Interviewer: The target is a polymerase nucleotidyl transferase domain-containing protein from Bacteroidota.

Its sequence is: MKLNKPQIIDKIIKFFQKDGRIAKAWIFGSFARGDYNNYSDIDLMVKYNNPEKVSLFDFAEIAYLLEQKIKIKVDLVEEGYIKPFAWETAKNDIKLIYG

The starting binder is: PSDFEILEELLREYDGFSEVDIDEIFRKLEERGADVEEVVEMVEDALENGEPGDETKVMRLIVRFIYKNQ

Co-folded model of the target and the binder:
Amino acid sequence: MKLNKPQIIDKIIKFFQKDGRIAKAWIFGSFARGDYNNYSDIDLMVKYNNPEKVSLFDFAEIAYLLEQKIKIKVDLVEEGYIKPFAWETAKNDIKLIYG
Amino acid sequence: PSDFEILEELLREYDGFSEVDIDEIFRKLEERGADVEEVVEMVEDALENGEPGDETKVMRLIVRFIYKNQ
């Protein structure tokens, strides 16, 4: 049974708006394609407003706080840091949702 | 050695933690009054069961711990 994708995306957008550290965000992978299940992580790619001010702690904090809001595990990656083998698939289903 | 000295040594096992990262972790743990001994145990377990270079996973564990121990 699929989770409510539009509601989840809305929660993600609202979280990023309130948090303020993210300039743009994309979904990719199974969530973007619609072939996810209740155990799937949500694959998110982000571009920071001020990447020079985003520490590893900030990265982990964003992921944690988002997971608390949506109650789904998030696989968060910065734009340009997706591993090459993963990008070959992701580039075909990536979708901008914020910014 | 203090619990902070032990934690620093453990975090340095990861190539990806900078001095700034380590300082920030310590500041946040002190700010929240976190039980550093529990963090030491958590990182020791992660090193034993994890892969080298997995500092993002460790940082996510530390952040989760900090928020759970308000």
């Amino acid at each position: 049974m699929k989770l409510n994708k539009p509601q989840i995306i809305d929660k993600i957008i609202k979280f990023f708006q309130k948090d303020g550290r993210i300039a743009k965000a994309w979904i990719f992978g199974s969530f973007a394609r619609g072939d996810y299940n209740n155990y799937s992580d949500i694959d998110l790619m982000v571009k920071y407003n001020n990447p020079e001010k985003v520490s590893l702690f900030d990265f982990a904090e964003i992921a944690y706080l988002l997971e608390q809001k949506i109650k789904i595990k998030v696989d968060l990656v910065e734009e340009g840091y997706i591993k090459p083998f993963a990008w070959e698939t992701a580039k075909n289903d990536i979708k901008l949702i914020y910014g | 050695p203090s619990d902070f000295e032990i934690l620093e040594e453990l975090l340095r096992e990861y190539d990806g933690f900078s001095e700034v990262d380590i300082d920030e972790i310590f500041r946040k743990l002190e700010e929240r009054g976190a039980d550093v001994e529990e963090v030491v145990e958590m990182v020791e377990d992660a090193l034993e069961n994890g892969e080298p270079g997995d500092e993002t996973k460790v940082m996510r564990l530390i952040v989760r711990f900090i928020y759970k121990n308000q």

Designer: All structures and binding outcomes here are computed predictions, and none has been measured.

Interviewer: What does K28Q/M59R/R60H/R64Y do to the starting binder?

Designer: It is predicted to weaken binding greatly. Originally, K28 in the binder's helix 2 rests against target F57. In helix 4, M59 covers target L56, F57 and A60, R64 lies against target Y64, and R60 forms a salt bridge with target E67 and a hydrogen bond to the target's V74 backbone. The variant cannot be placed reliably. A charge at position 59 may suit those nonpolar neighbors poorly, but no substitution is isolated.

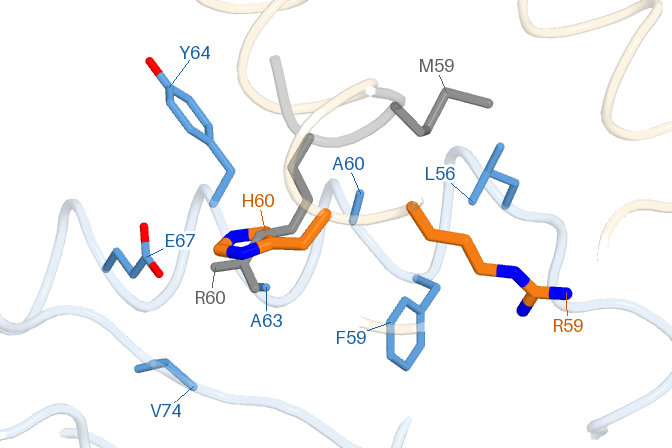
R60H and M59R near target L56, A60, E67 and V74, with old side chains gray, new ones orange and target residues blue. These views use one predicted model apiece and draw its polar contacts as dashes; a bond that most other predictions lack is treated as absent in the text.

Interviewer: How does E24M/R60W/Y67H compare?

Designer: It ranks lower than the start. In helix 2, M24 still touches target F57 but loses the hydrogen bond to target S55. W60 leans on target Y64, giving up arginine's polar links. H67, in helix 4, preserves tyrosine's contacts, including a hydrogen bond to target E61, so the other substitutions look likelier causes.

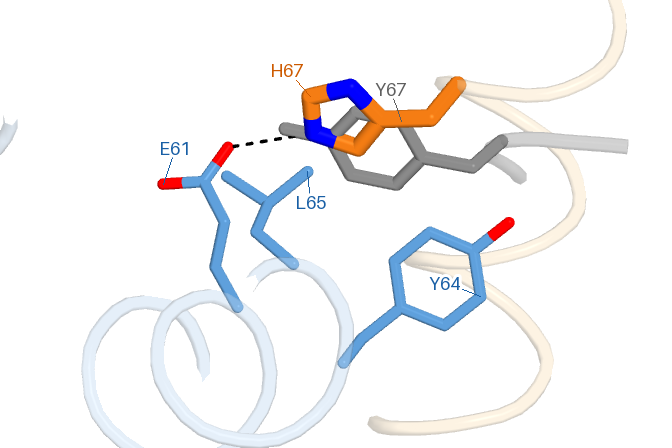
Y67H beside target E61, Y64 and L65.

Interviewer: And V63Y/I66P/Y67S, all in helix 4?

Designer: That is computed to be highly unfavorable, with no dependable bound arrangement. Binder V63 normally nestles among target F57, A60, E61 and Y64, while I66 touches target F57. Tyrosine may crowd position 63, proline may disrupt the helix, and serine is probably too short to replace the ring at position 67.

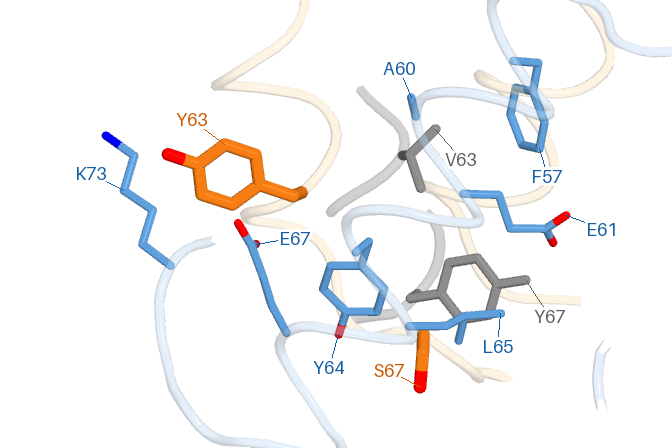
V63Y and Y67S laid onto the earlier pose, near target F57, E61, Y64 and L65.

Interviewer: What happens with F26L/N49S/E55S/K68E?

Designer: This round is predicted to strengthen binding and becomes the best design so far. Binder K68 had no stable contact, whereas E68, late in helix 4, packs against target Y64 and hydrogen-bonds to it. Glutamate is a good acceptor for a tyrosine hydroxyl, which may explain the gain, though the credit remains shared. S55 only grazes target L56, where E55 packed, and binder positions 26 and 49 make no lasting contact before or after.

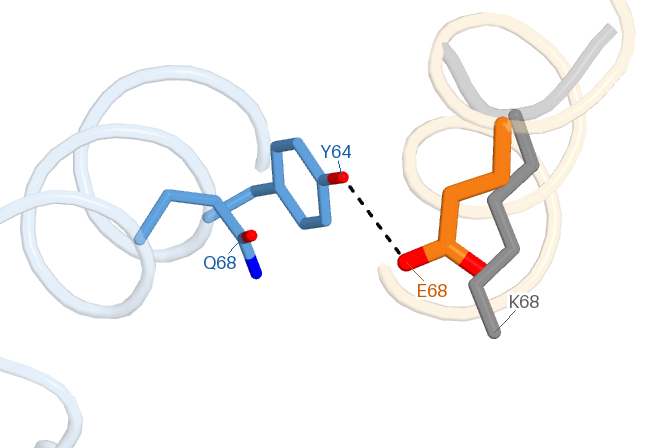
K68E beside target Y64 and Q68.

Interviewer: Building on that, what about D21T/V63P/R64N?

Designer: It ranks far worse. In the best design so far, D21 of helix 2 brushes target L56, and R64 both touches target Y64 and pairs with target E67. The variant's contacts are uncertain, but proline lacks the backbone hydrogen a helix needs and could distort the middle of the binding surface.

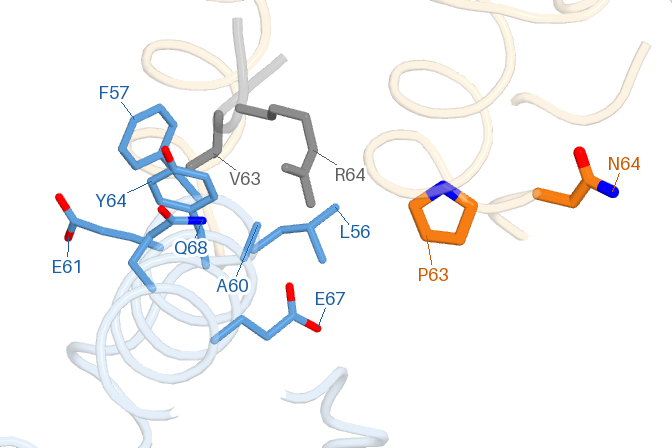
V63P and R64N laid onto the earlier pose, near target F57, A60, Y64 and E67.

Interviewer: How does E24D/R60Q/R64M fare?

Designer: The predicted effect is negative. D24 retains glutamate's contacts and M64 stays against target Y64, but neither M64 nor Q60 can form a salt bridge with target E67. Q60 also loses the target's V74 backbone. These losses seem to outweigh new contacts from binder D21 and T56 to target L56.

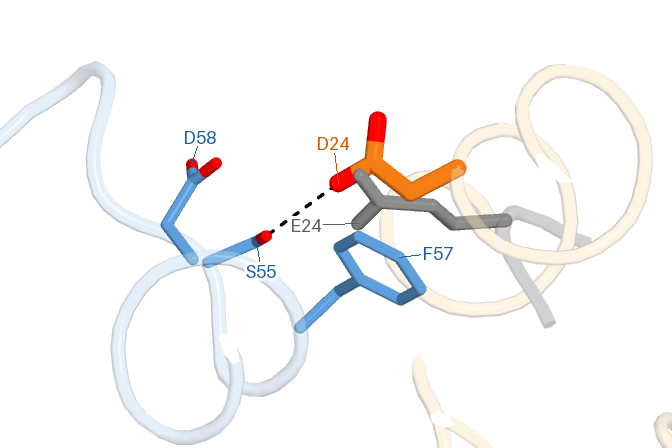
E24D beside target S55, F57 and D58.

Interviewer: What comes of E24S/M59Y/Y67F/E68L?

Designer: Binding is predicted to weaken sharply, and no trustworthy pose emerges. F67 lacks the hydroxyl for bonding to target E61, and leucine at 68 cannot keep the hydrogen bond to target Y64. A rigid ring at binder position 59 may also fit less easily than flexible methionine.

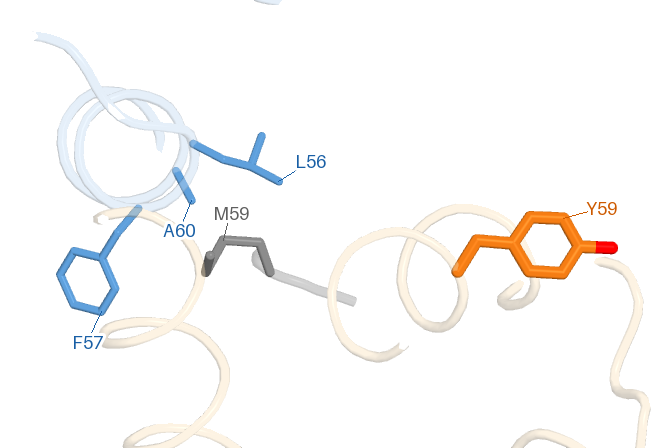
M59Y laid onto the earlier pose, beside target L56, F57 and A60.

Interviewer: And G16W/D21V/T56Q/E68I?

Designer: It ranks much lower. I68 loses the hydrogen bond to target Y64 and scarcely reaches it, while W16, in a loop, finds no steady partner where glycine skimmed target L56. Yet V21 and Q56 gain packing against target L56, and binder R60 against target F59, so the contacts do not fully explain so large a drop.

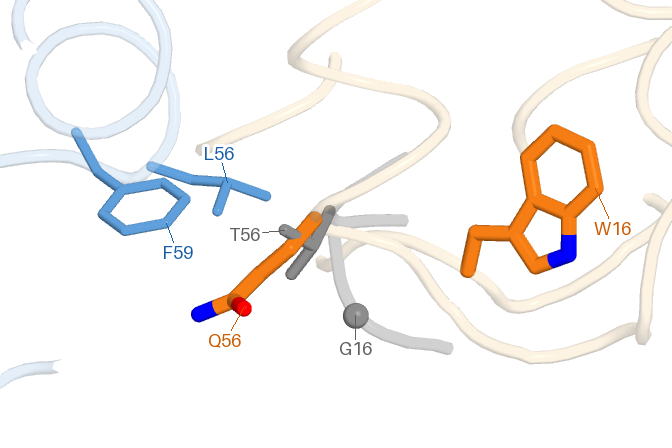
T56Q and G16W with target L56 and F59.

Interviewer: What does F17L/D21F/K28L/V63A give?

Designer: A strongly negative predicted effect, with the binder's placement unresolved. Beforehand, the binder's loop residue F17 packs against target L56, and K28 against target F57. Reshaping those contacts could matter, as could a gap left by shrinking the central valine to alanine.

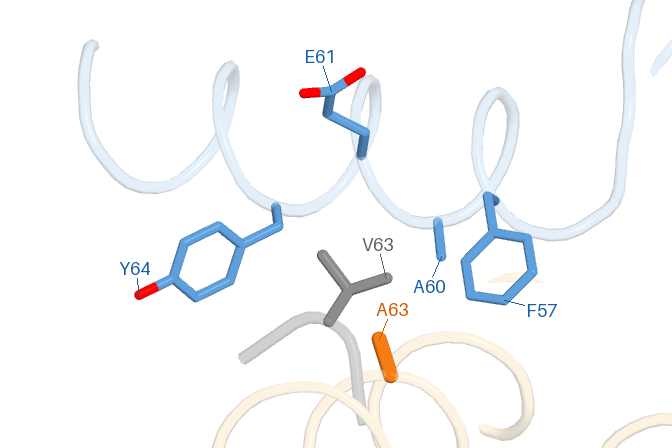
V63A among target F57, A60, E61 and Y64.

Interviewer: How about E48D/K57D/R64K?

Designer: It ranks higher and is carried forward as the best design so far. K64 keeps the packing against target Y64 but loses the salt bridge to target E67, suggesting that bridge is dispensable from this position. Binder T56 gains contact with target L56. Positions 48 and 57, in binder helices 3 and 4, have no steady target partner in either form, so the contacts leave the improvement largely unexplained.

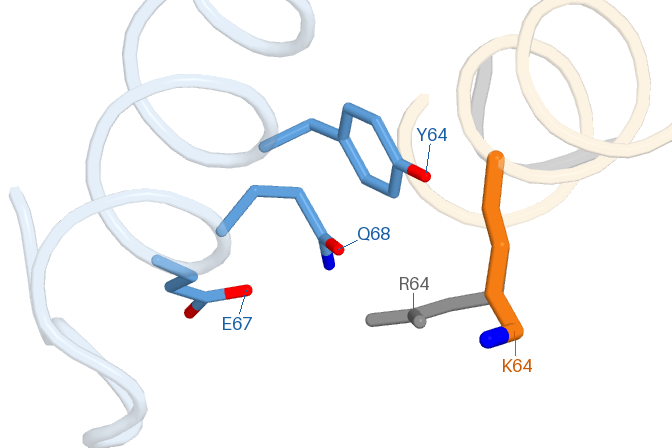
R64K beside target Y64, E67 and Q68.

Interviewer: From there, what does D21Y/V63A/K64E do?

Designer: It is computed to be very unfavorable and yields no reliable complex. Alanine again removes bulk from the center, E64 may be repelled by target E67, and Y21 adds a large ring where aspartate only brushed target L56. Both rounds containing V63A fare badly, but both also put an aromatic residue at binder position 21.

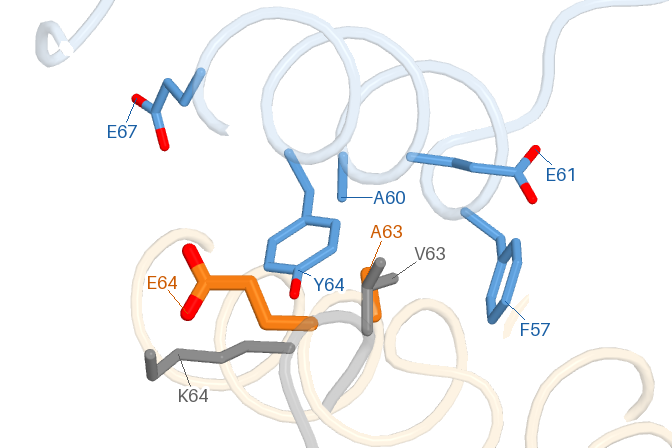
V63A and K64E laid onto the earlier pose, near target F57, A60, Y64 and E67.

Interviewer: What is the result of E24K/T56E/K64T/E68M?

Designer: It ranks worse. Binder E24 sat near the like charge of target D58, and K24 turns that into a salt bridge, exchanging the bond to target S55 for one to the target's K53 backbone. Binder D21 gains hydrogen bonds, and E56 and T64 preserve their packing. However, M68 nearly leaves target Y64, R60 loses target V74, and I66 loses target F57. Those losses may outweigh the gains.

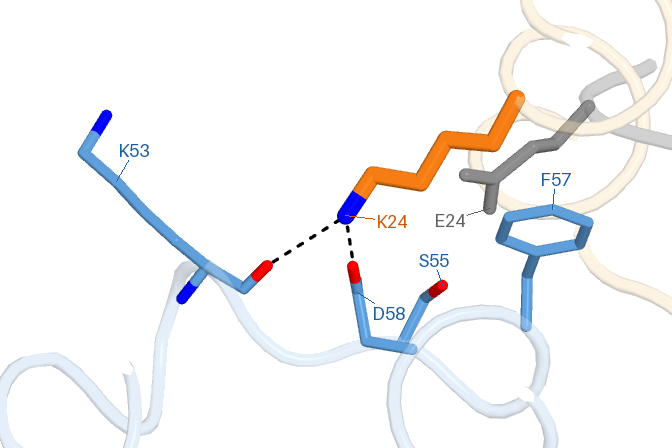
E24K with target K53, S55, F57 and D58.

Interviewer: And P1S/E44R/T56V?

Designer: The ranking is essentially unchanged, and these substitutions are not kept. V56, in helix 4, resembles threonine in shape and still meets target F59, though no longer target L56. Binder positions 1 and 44 have no persistent contact either way.

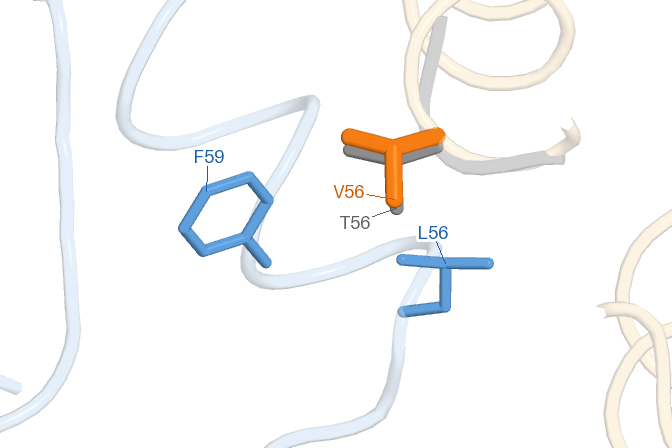
T56V beside target L56 and F59.

Interviewer: What about A34L/E41N/T56V/Y67K?

Designer: That is predicted to weaken binding. K67 forms a salt bridge with target E61 and still touches target Y64, but loses target L65. Binder positions 34 and 41 make no stable contact, and V56 behaves as in the previous round. The likely lesson is that a charge pair does not replace tyrosine's broad ring.

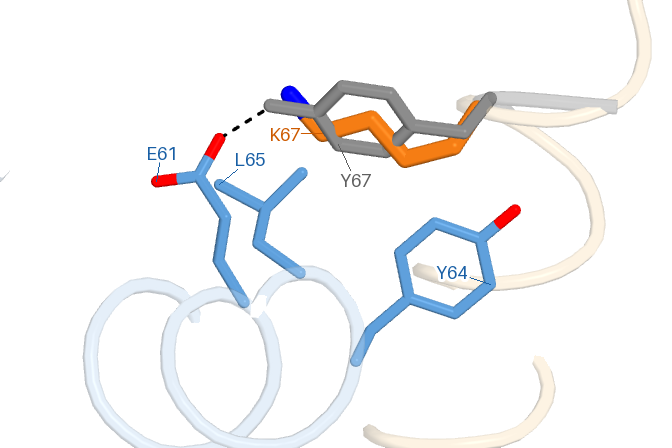
Y67K beside target E61, Y64 and L65.

Interviewer: Where does E24D/T56V/R60K land?

Designer: It ranks lower. K60 keeps the positive charge and contact with target A60, yet loses the links to target E67 and V74, which probably need arginine's longer, branched tip. Packing also thins: D24 leaves target F57, V56 only skims target L56 and F59, and binder E68 no longer rests against target Y64.

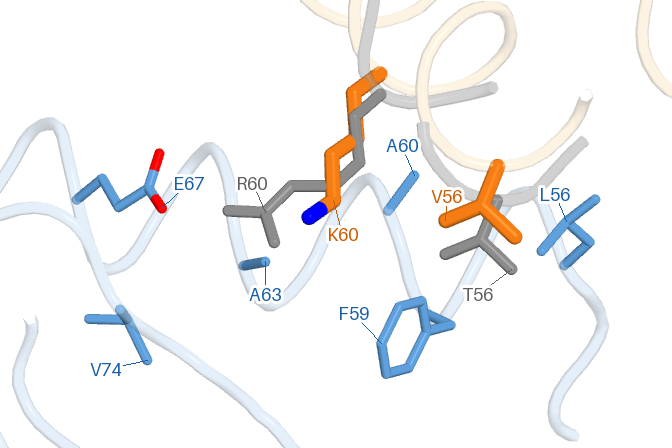
R60K and T56V near target L56, F59, A60, E67 and V74.

Interviewer: How does K28Y/M59Q/R60M/Y67D do?

Designer: The predicted effect is strongly negative, and the new contacts cannot be assigned. M60 cannot reproduce arginine's polar links, and Q59 brings an amide to a nonpolar patch. D67 may face repulsion from target E61, formerly tyrosine's hydrogen-bond partner.

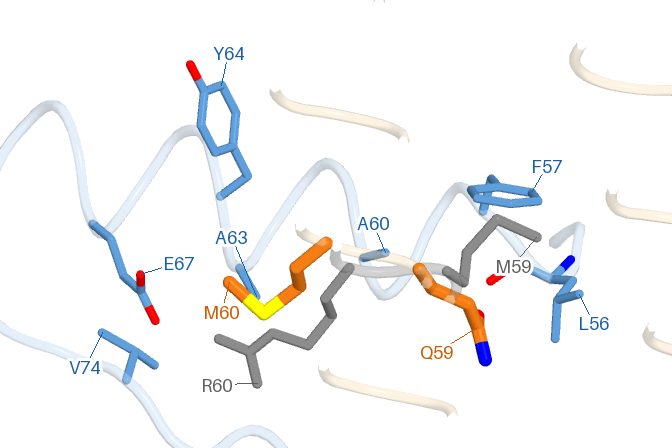
R60M and M59Q near target L56, F57, A60, E67 and V74.

Interviewer: And E24A/I66V/Y67L?

Designer: It ranks far lower. A24 loses the hydrogen bond to target S55, and the shorter V66 falls away from target F57. L67 holds target Y64 and L65 but not E61. Binder R32 picks up a salt bridge to that glutamate, apparently too little compensation, and binder T56 loses target L56.

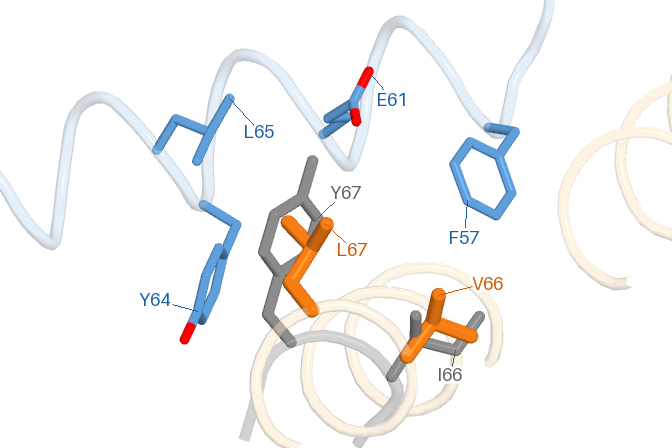
Y67L and I66V with target F57, E61, Y64 and L65.

Interviewer: What follows from E24K/M59Q/V63I/Y67E?

Designer: It is predicted to weaken binding greatly. K24 again pairs with target D58, binder D21 gains hydrogen bonds, and I63 keeps valine's partners. Q59 bonds to the target's F57 backbone but leaves target A60, while binder E67 loses target E61. Elsewhere, binder F17 loses target L56, and R60 loses target A60 and V74. New polar bonds seem not to repay the disturbed fit.

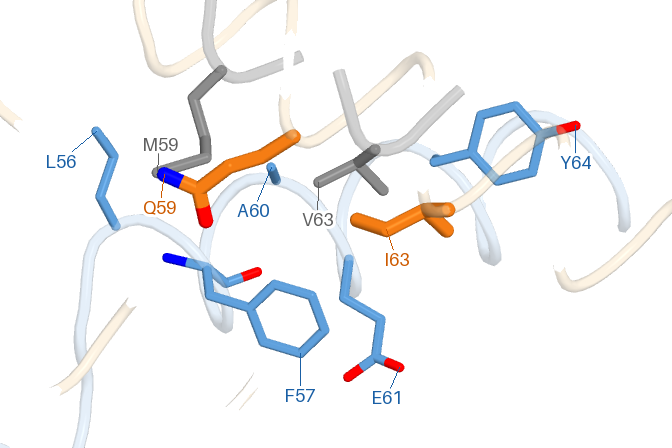
V63I and M59Q among target L56, F57, A60, E61 and Y64.

Interviewer: What does P1S/R27S/E44R change?

Designer: Predicted binding stays about the same, so the best design so far stands. These positions, at the binder's N-terminus and in helices 2 and 3, make no sustained target contact before or after.

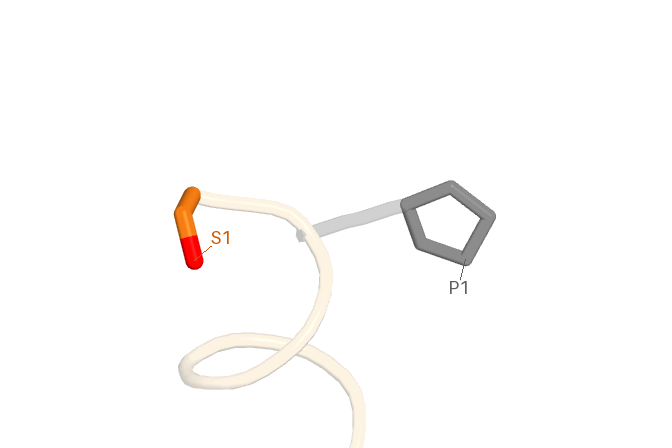
P1S with the old binder laid onto the new pose and no target residue close enough to draw.

Interviewer: Which design ranks best overall?

Designer: The one combining F26L/N49S/E55S/K68E with E48D/K57D/R64K. It ranks better than the start, and its interface is predicted with confidence.

Its sequence is: PSDFEILEELLREYDGFSEVDIDEILRKLEERGADVEEVVEMVEDALDSGEPGDSTDVMRLIVKFIYENQ

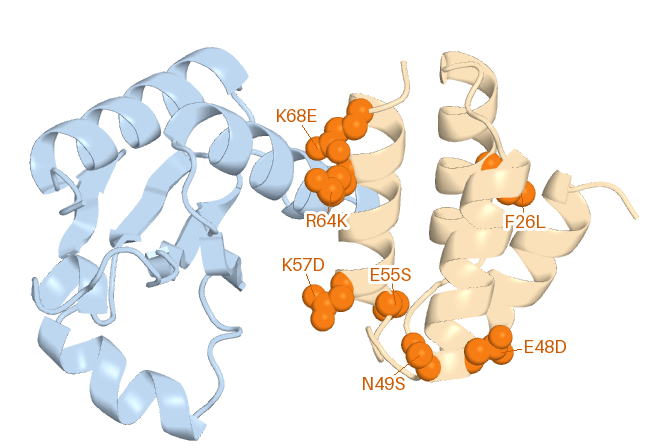
The whole final complex, with the target pale blue, the binder pale orange and side chains that differ from the start as orange spheres.

Interviewer: What does this target want from a binder?

Designer: The predictions favor a helix laid along the target's helical surface from L56 to E67. Since substitutions always come in groups, individual preferences are inferences. At the center, they favor flexible, nonpolar M59 and compact V63 on the binder. Binder F17, K28, T56 and I66 add cover over target L56, F57 and F59, with valine apparently tolerated at binder position 56.

Around that core, they favor polar side chains with the right reach: R60 for target E67 and the V74 backbone, Y67 for target E61, Y64 and L65, E68 for target Y64, and E24 for target S55, despite the target's nearby D58. Lysine at binder position 64 appears sufficient for packing against target Y64.

They disfavor designs with proline in helix 4, a resized position 63, polar or bulky replacements at 59, nonpolar residues at 68, or the loss of binder R60 or Y67. An added salt bridge or hydrogen bond is not predicted to help when these established contacts are given up along with it.